Mutating a minibinder against an MPN domain-containing protein

The target is an MPN domain-containing protein from Fistulifera solaris, possibly a single domain of it: MTKQSVQAVSVEPSALLCITQHAAAHPYEAIHGVLIGPRAGIVQAAIPVCHGTPTRPLVETALGLIQTNIGQKTIVGWYTAPALLQDTKAGPVALRMVANLETDDVEPVLLVLQNEKLAACRKGEGTAENLLKAFGKDDLGGQWVRPLECTIKDASSAIEQMKTGTSSSPTIHDFVDHLEGSASTPWVTL

The starting design is a 66-residue minibinder: SEKLEKLVKMLETMSPLAGKHAKEYLANKDSMSKYERRVYLKLIKYLSPSIGPKPVEIVEEIERLS

Backbone model:
């Protein structure tokens, strides 16, 4: 079976919740992580990797550990949220990271969390529909800048948890948090 | 040093990534920022089990020998 370009992305509510909680845990820094699913374009889970600038040894180690722990699922993409509220873009680091995930079998997707929309949702003023921008590989330049339709499944439950998140949500730890605190900051329970 | 080379080879045997990070750290540490050095050392420590009959922090031994 030949690899096909991804045409649309679906996101499970647990993945959306993880992405938004990761951003909330590090509100003054860019955040990055990995998307997991059964096949290209289907995002079932998110694994938070870092806040701030990802470095090669950090990401290499995180990906190796993720690969050994995801069983029959696969890495289907990368997610980021920019550091600044009004920044809507992935930035060159996230574009490089998602490109590095491409295999002969899987075209990864890039998800960019929209900080202003998240802030509105946390105040009860928005919907989940535009919380994430999704991108696939552009046919011309081979960069992850081609917009994709992004559907968030069962978004109402995720939105409700976002409105009350700090009162009922466990703290999300990325791999950097885990390295700092190890046993007190568990990272991956896939 | 000879001891350091043996330590790095033992790390590679136990964890290929730990050995790789140790080699890169030792080759480049003088040009790394404090943040980069901290990341490398934390990753080596994270990937390394204790060695020998008494626990010895691998990272402490790398720093002592280098």
């Amino acid at each position: 079976m030949t690899k096909q370009s991804v045409q649309a992305v679906s996101v499970e509510p647990s993945a959306l919740l993880c992405i938004t909680q990761h951003a909330a845990a590090h509100p003054y820094e860019a955040i990055h992580g990995v998307l997991i699913g059964p096949r290209a374009g289907i995002v079932q889970a998110a694994i938070p990797v870092c806040h701030g600038t990802p470095t090669r040894p950090l990401v290499e180690t995180a990906l190796g550990l993720i690969q050994t722990n995801i069983g029959q699922k696969t890495i289907v993409g990368w997610y980021t949220a920019p550091a600044l509220l009004q920044d809507t873009k992935a930035g060159p680091v996230a574009l490089r990271m998602v490109a590095n995930l491409e295999t002969d079998d899987v075209e990864p997707v890039l998800l960019v969390l929209q900080n202003e929309k998240l802030a509105a949702c946390r105040k009860g003023e928005g919907t989940a529909e535009n919380l994430l921008k999704a991108f696939g590989k552009d046919d011309l330049g081979g960069q992850w800048v081609r917009p994709l339709e992004c559907t968030i499944k069962d978004a109402s439950s995720a939105i409700e948890q976002m409105k009350t998140g700090t009162s009922s949500s466990p703290t999300i730890h990325d791999f950097v948090d885990h390295l700092e605190g190890s046993a007190s900051t568990p990272w991956v329970t896939l | 040093s000879e001891k350091l080379e043996k330590l790095v080879k033992m790390l590679e045997t136990m964890s290929p990534l730990a050995g790789k990070h140790a080699k890169e750290y030792l080759a480049n540490k003088d040009s790394m920022s404090k943040y980069e050095r901290r990341v490398y050392l934390k990753l080596i420590k994270y990937l390394s089990p204790s060695i020998g009959p008494k626990p010895v922090e691998i990272v402490e031994e790398i720093e002592r020998l280098s």

The site on the target is mostly helical. One stretch presents Arg56, Pro57, Leu58, Glu60 and Thr61, and another presents Phe175, His178, Leu179 and Glu180. The binder's first helix meets the former through Leu17, Lys20, His21 and Glu24, while its second helix reaches across both with Tyr40, Lys42, Leu43, Tyr46 and Leu47.

Every structure and effect described here comes from a computer model's assessment of the interface, not from measurement. Each trial mutates the best binder so far, called the working design, and is compared with it.

Trial 1 is E24N, which is predicted to bind more weakly. Glu24, on the binder's first helix, forms a salt bridge with the target's Arg56, whereas the shorter, neutral asparagine finds no lasting partner. The binder's Lys20 and His21 also lose their bonds to Glu60 and Thr61, although its Tyr35 gains a hydrogen bond to the backbone of the target's His51. The acid probably helps position this helix, and Glu24 stays.

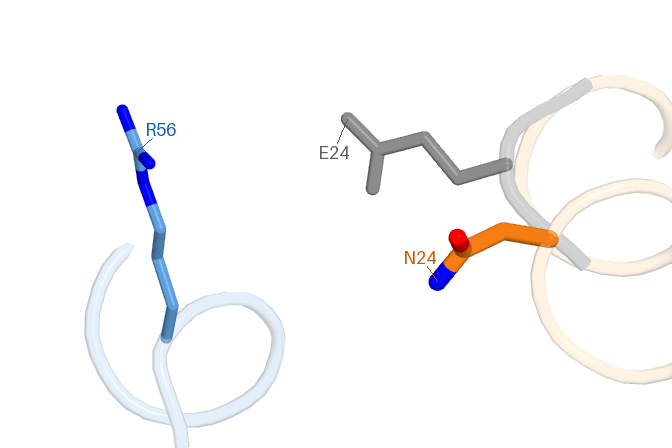
E24N beside Arg56, with the old side chain in gray, the new one in orange and the target's residues in blue. Only one of the repeated predictions is pictured each time, with dashes for its possible hydrogen bonds; the text goes by what most predictions agree on, which may be fewer bonds.

In trial 2, L43R, the modelled interaction gets much weaker. Leu43, on the binder's second helix, nestles among the target's Pro57, Leu58, Thr61, Phe175 and Leu179. With arginine there, the model cannot place the binder reliably. A long, charged side chain is presumably a poor fit for this largely nonpolar pocket, and leucine is retained.

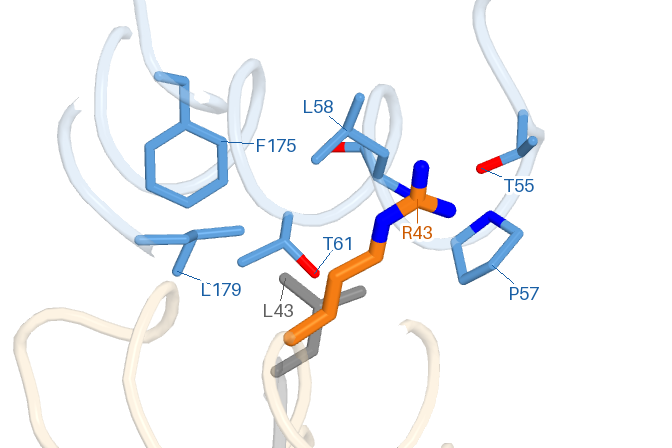
L43R, laid onto the earlier design's pose, with the target's Pro57, Leu58, Thr61, Phe175 and Leu179.

Trial 3, H21N, is expected to enhance affinity. The binder's His21 rests against the target's Pro57 and hydrogen-bonds to Thr61, and asparagine keeps only the hydrogen bond. Meanwhile the binder's Leu17 gains contact with Gly64 and Leu65, and its Leu47 with Leu65, though Leu43 loses Leu58. The smaller polar group may let the helices settle more closely. H21N enters the working design.

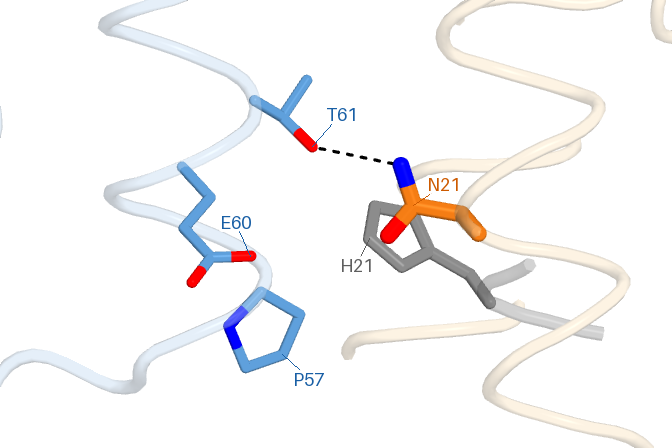
H21N near the target's Pro57, Glu60 and Thr61.

With P49K, in trial 4, the binder is predicted to bind more tightly. Pro49, in the second helix, has no consistent contact with the target, and lysine only grazes the target's Ser184. The binder's Leu43 regains Leu58, while its Tyr35 leaves Thr55. Proline cannot donate a backbone hydrogen bond, so the benefit may come from a more regular helix. Lys49 is carried forward.

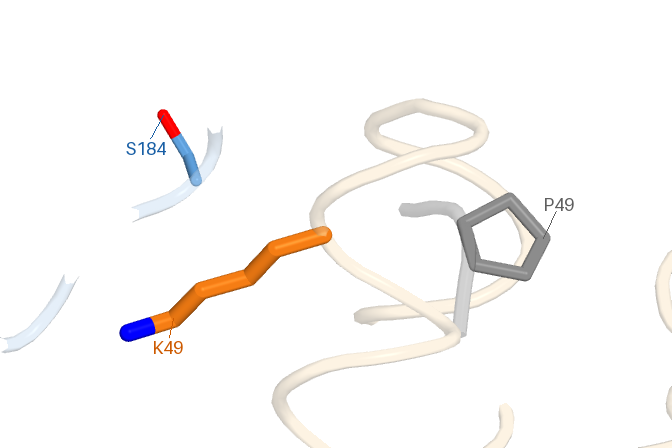
P49K and the target's Ser184, with the old binder laid onto the new pose.

Trial 5 introduces L47S, and the expected affinity falls sharply. Leu47 lies one helical turn from Leu43 and covers the target's Thr61 and Leu65. The serine variant has no dependable bound arrangement. Small and polar, serine probably cannot replace the hydrophobic surface that leucine buries, so the working design keeps Leu47.

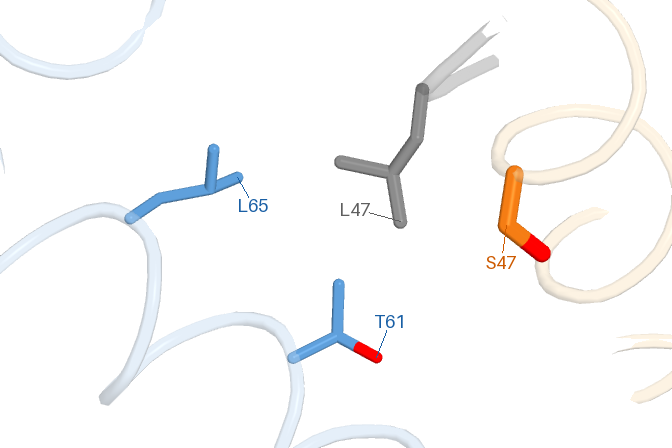
L47S with the target's Thr61 and Leu65.

Trial 6, Y46N, is predicted to bind far more weakly. Tyr46, on the binder's second helix, lies against the target's Phe175, His178, Leu179 and Ala183, and hydrogen-bonds to His178 and the backbone of Thr185 and Trp187. With asparagine, the binder's placement becomes uncertain. This short amide likely lacks both the reach and the broad face of the ring. Tyrosine remains.

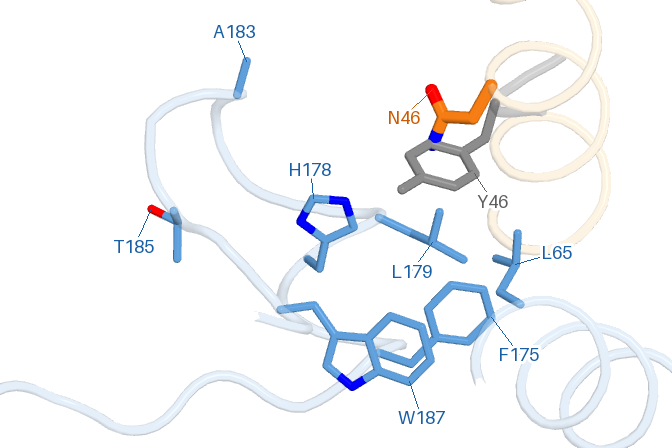
Y46N with target residues including Phe175, His178, Leu179 and Trp187.

For S50Q, in trial 7, the modelled interaction gets stronger. The binder's Ser50, on the second helix, just brushes the target's Ser184, and the longer glutamine also skims Thr185 and Pro186. Such light contacts do not fully explain the result, and glutamine's greater tendency to form helices may contribute. The working design takes on Gln50.

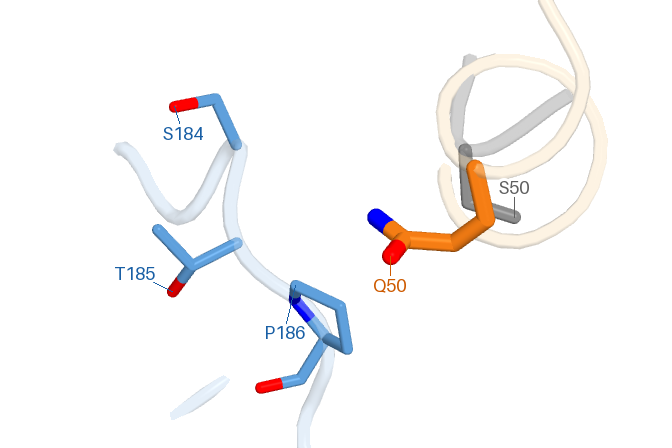
S50Q alongside the target's Ser184, Thr185 and Pro186.

Trial 8, L43I, is expected to reduce affinity greatly. The binder's leucine touches the target's Pro57, Leu58, Thr61 and Phe175 at this stage, and isoleucine keeps most of these, trading Pro57 for Leu179. That exchange hardly accounts for so large an effect. Isoleucine branches next to the backbone, which may suit the helix or the pocket less well. Together with L43R, this suggests that shape matters as well as hydrophobicity. Leu43 stays.

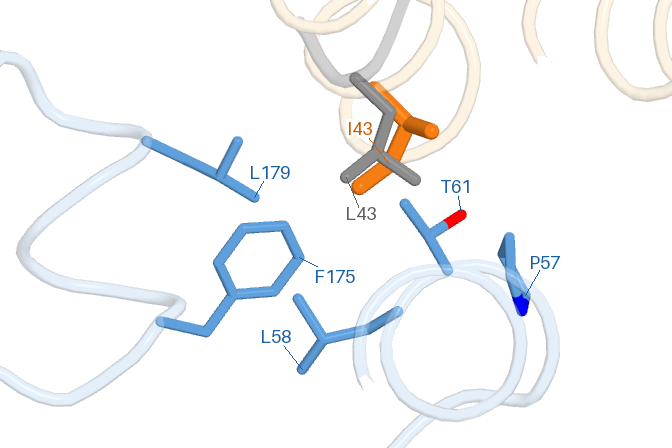
L43I among the target's Pro57, Leu58, Thr61, Phe175 and Leu179.

Trial 9 combines P16F, L26I and P53E, and the variant is predicted to bind more tightly. Positions 16 and 26 are in the first helix and 53 is in the second, and none engages the target before or after. Elsewhere, the binder's Met10 now meets Thr68 and Asn69 and its Thr13 hydrogen-bonds to Thr68, while Leu47 loses Leu65. Replacing helical prolines may adjust the binder's shape, but no single mutation can be credited. All three are kept.

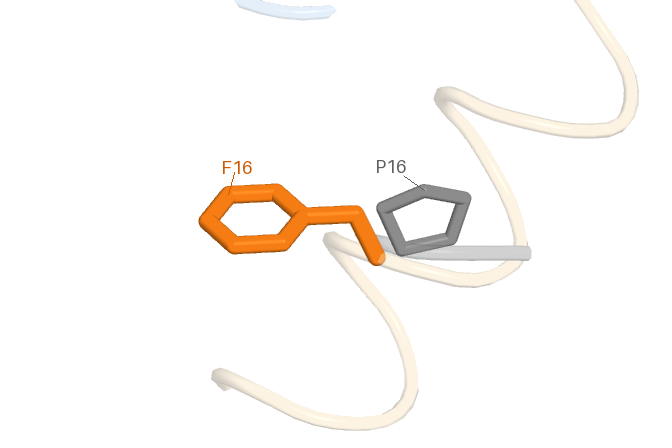
P16F, with no target residue close enough to be drawn.

Trial 10 combines K9I, E24T and V39P, and the variant is predicted to bind more weakly. Binder position 9 touches the target's Thr68 as either lysine or isoleucine. Threonine at 24 gives up the salt bridge to Arg56. Val39 lightly touches Thr55, Pro57 and Leu58, whereas proline sits against Thr55 alone and could strain the second helix. The lost bridge echoes trial 1, but the causes cannot be separated, and none of these mutations is adopted.

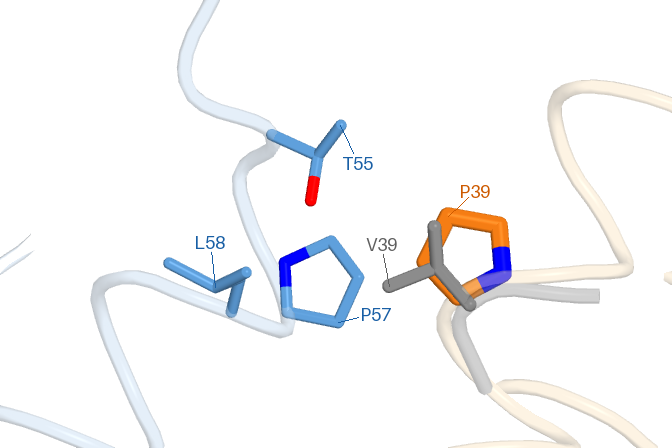
V39P near the target's Thr55, Pro57 and Leu58.

M14K, in trial 11, is expected to reduce affinity. Met14, on the binder's first helix, leans on the target's Leu65, and lysine does not maintain that contact. The binder's Met10 and Thr13 also lose their hold around Thr68. A nonpolar side chain here seems to keep this part of the helix against the target, and methionine is retained.

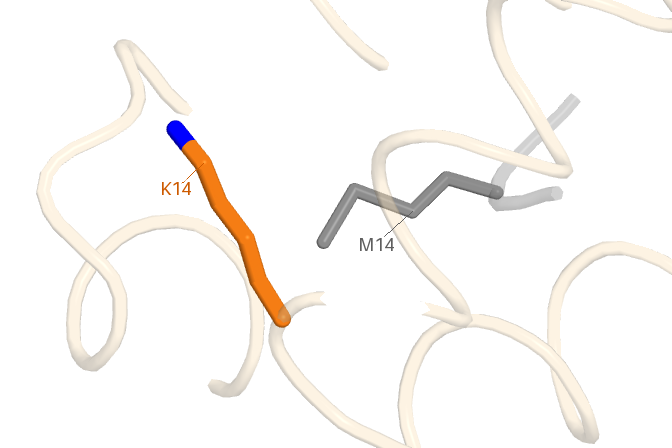
M14K, with the old binder laid onto the new pose and no target residue near enough to be drawn.

Trial 12, K42I, leaves predicted affinity about the same. Lys42, on the binder's second helix, touches the target's Leu179 and forms a salt bridge with Glu180. Isoleucine preserves only the Leu179 contact. Either the bridge adds little, as is common for ion pairs exposed to water, or nonpolar contact makes up for it. The working design keeps Lys42.

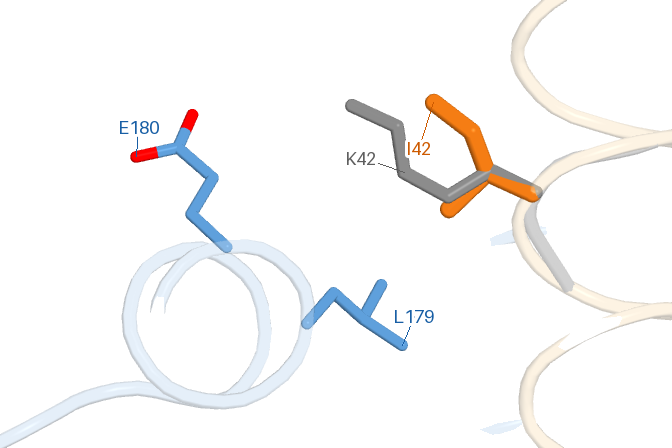
K42I beside the target's Leu179 and Glu180.

In trial 13, Y46Q, the modelled interaction gets weaker. Like the binder's tyrosine, glutamine hydrogen-bonds to the target's His178 and touches His178 and Leu179, but it misses Phe175. The binder's Leu47 regains Leu65. Glutamine's extra length may explain why the predicted loss is milder than with asparagine, yet neither amide replaces the aromatic ring. Tyr46 stays.

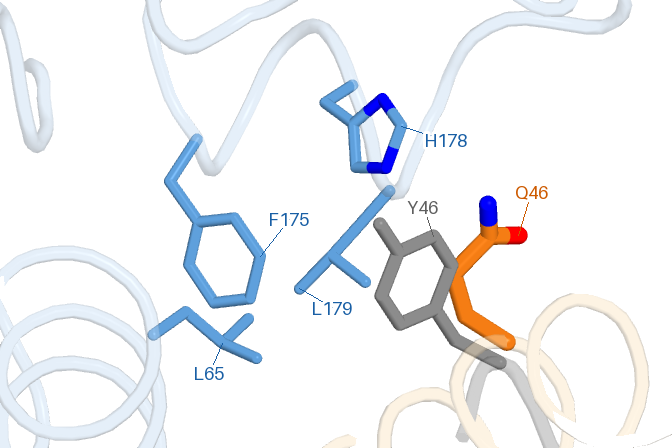
Y46Q with the target's Leu65, Phe175, His178 and Leu179.

Trial 14 is K9N, and the modelled interaction is essentially unchanged. Lys9, early in the binder's first helix, lies against the target's Thr68, which asparagine only grazes. This peripheral contact appears to contribute little, and the mutation is not carried forward.

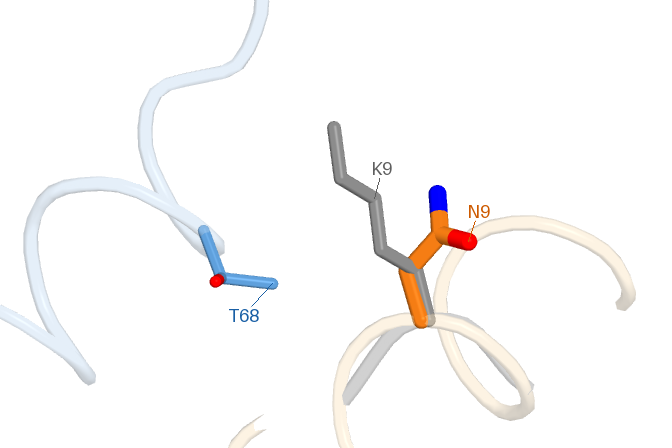
K9N next to the target's Thr68.

With K20E, in trial 15, the binder is predicted to bind about as tightly as before. Its Lys20 forms a salt bridge with the target's Glu60, while glutamate makes no persistent contact. Since even reversing the charge has little effect, this pair seems dispensable, and the flexible acid can probably turn toward solvent. Lys20 remains.

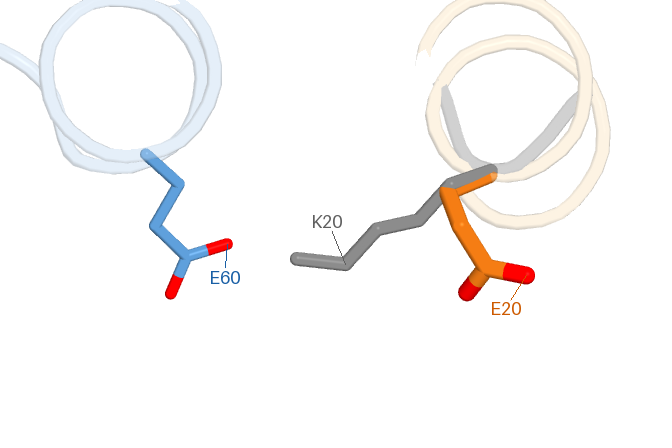
K20E near the target's Glu60.

Trial 16 brings together K20R, L43P and Y46A, which are expected to reduce affinity severely. The original binder residues supply the bridge to the target's Glu60, the filling of the pocket and the ring against His178. The variant cannot be positioned with any confidence. Arginine conserves the charge, so the changes at the sensitive positions 43 and 46 are the likelier causes, though this trial cannot apportion the effect. All three are discarded.

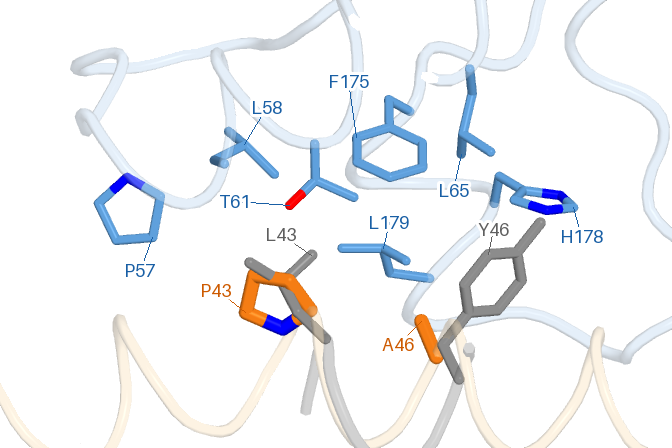
L43P and Y46A with target residues including Pro57, Thr61, Phe175, His178 and Leu179.

Under S15T, E24A and G52P, in trial 17, the modelled interaction gets weaker. Binder positions 15 and 52 stay clear of the target in both versions. Alanine at 24 removes the salt bridge to Arg56, along with a potentially repulsive approach to Glu60. The result agrees with the other replacements of Glu24, although a new proline in the second helix could also contribute. The working design is unaltered.

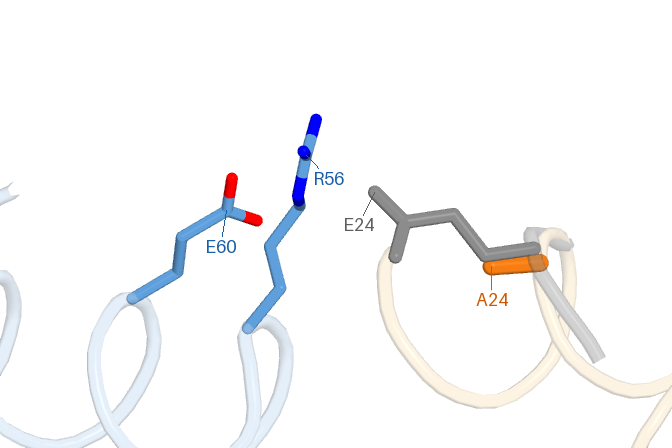
E24A with the target's Arg56 and Glu60.

Trial 18, T13Y, is predicted to bind much more weakly. Thr13, on the binder's first helix, sits against the target's Thr68 and hydrogen-bonds to it. Tyrosine touches Gly64 and Thr68 but loses that bond, and the binder's Leu47 comes away from Thr61. The bulky ring may wedge the surfaces apart. Threonine is kept.

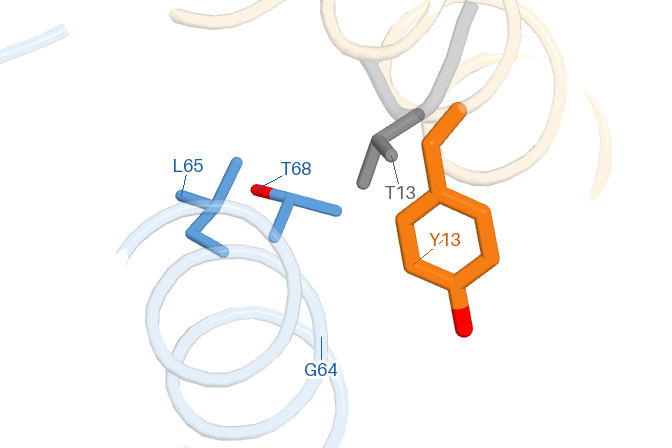
T13Y against the target's Gly64, Leu65 and Thr68.

The best design overall comes from trial 9 and carries P16F, H21N, L26I, P49K, S50Q and P53E. It is predicted to bind far more tightly than the starting design, and its interface is modelled with confidence.

Its sequence is: SEKLEKLVKMLETMSFLAGKNAKEYIANKDSMSKYERRVYLKLIKYLSKQIGEKPVEIVEEIERLS

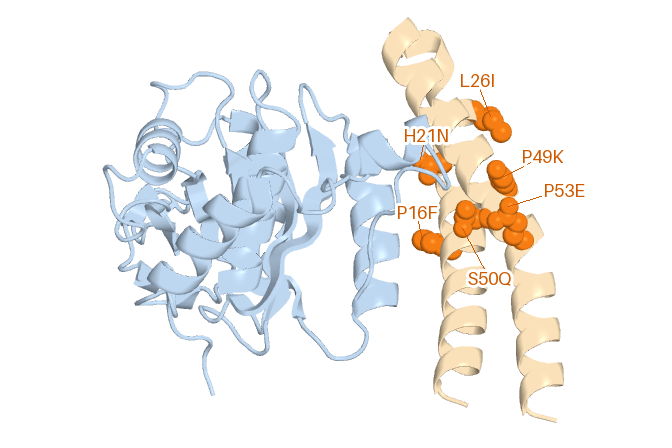
The whole final complex, with the target in pale blue, the binder in pale orange and side chains that differ from the start as orange spheres.

For this target, the predictions favor an interface centred on the binder's second helix. Position 43 calls for leucine in the pocket lined by the target's Pro57, Leu58, Thr61, Phe175 and Leu179, and even isoleucine is a poor substitute. Position 46 favors tyrosine, whose ring covers Phe175 while it hydrogen-bonds to His178, and position 47 favors a hydrophobic side chain such as leucine over Thr61.

On the first helix, the predictions favor a compact hydrogen-bonding residue at 13 facing the target's Thr68, a nonpolar one at 14 against Leu65, asparagine at 21 for Thr61, and glutamate at 24 for Arg56. Lysine at 49 and glutamine at 50 are preferred despite little direct contact, and helices with fewer prolines generally fare better. The binder's lysines at 9, 20 and 42 appear replaceable, so a visible salt bridge is not necessarily an important one. The changes to avoid, according to the models, are charge at 14 or 43, small polar residues at 46 or 47, bulk at 13 and loss of the acid at 24.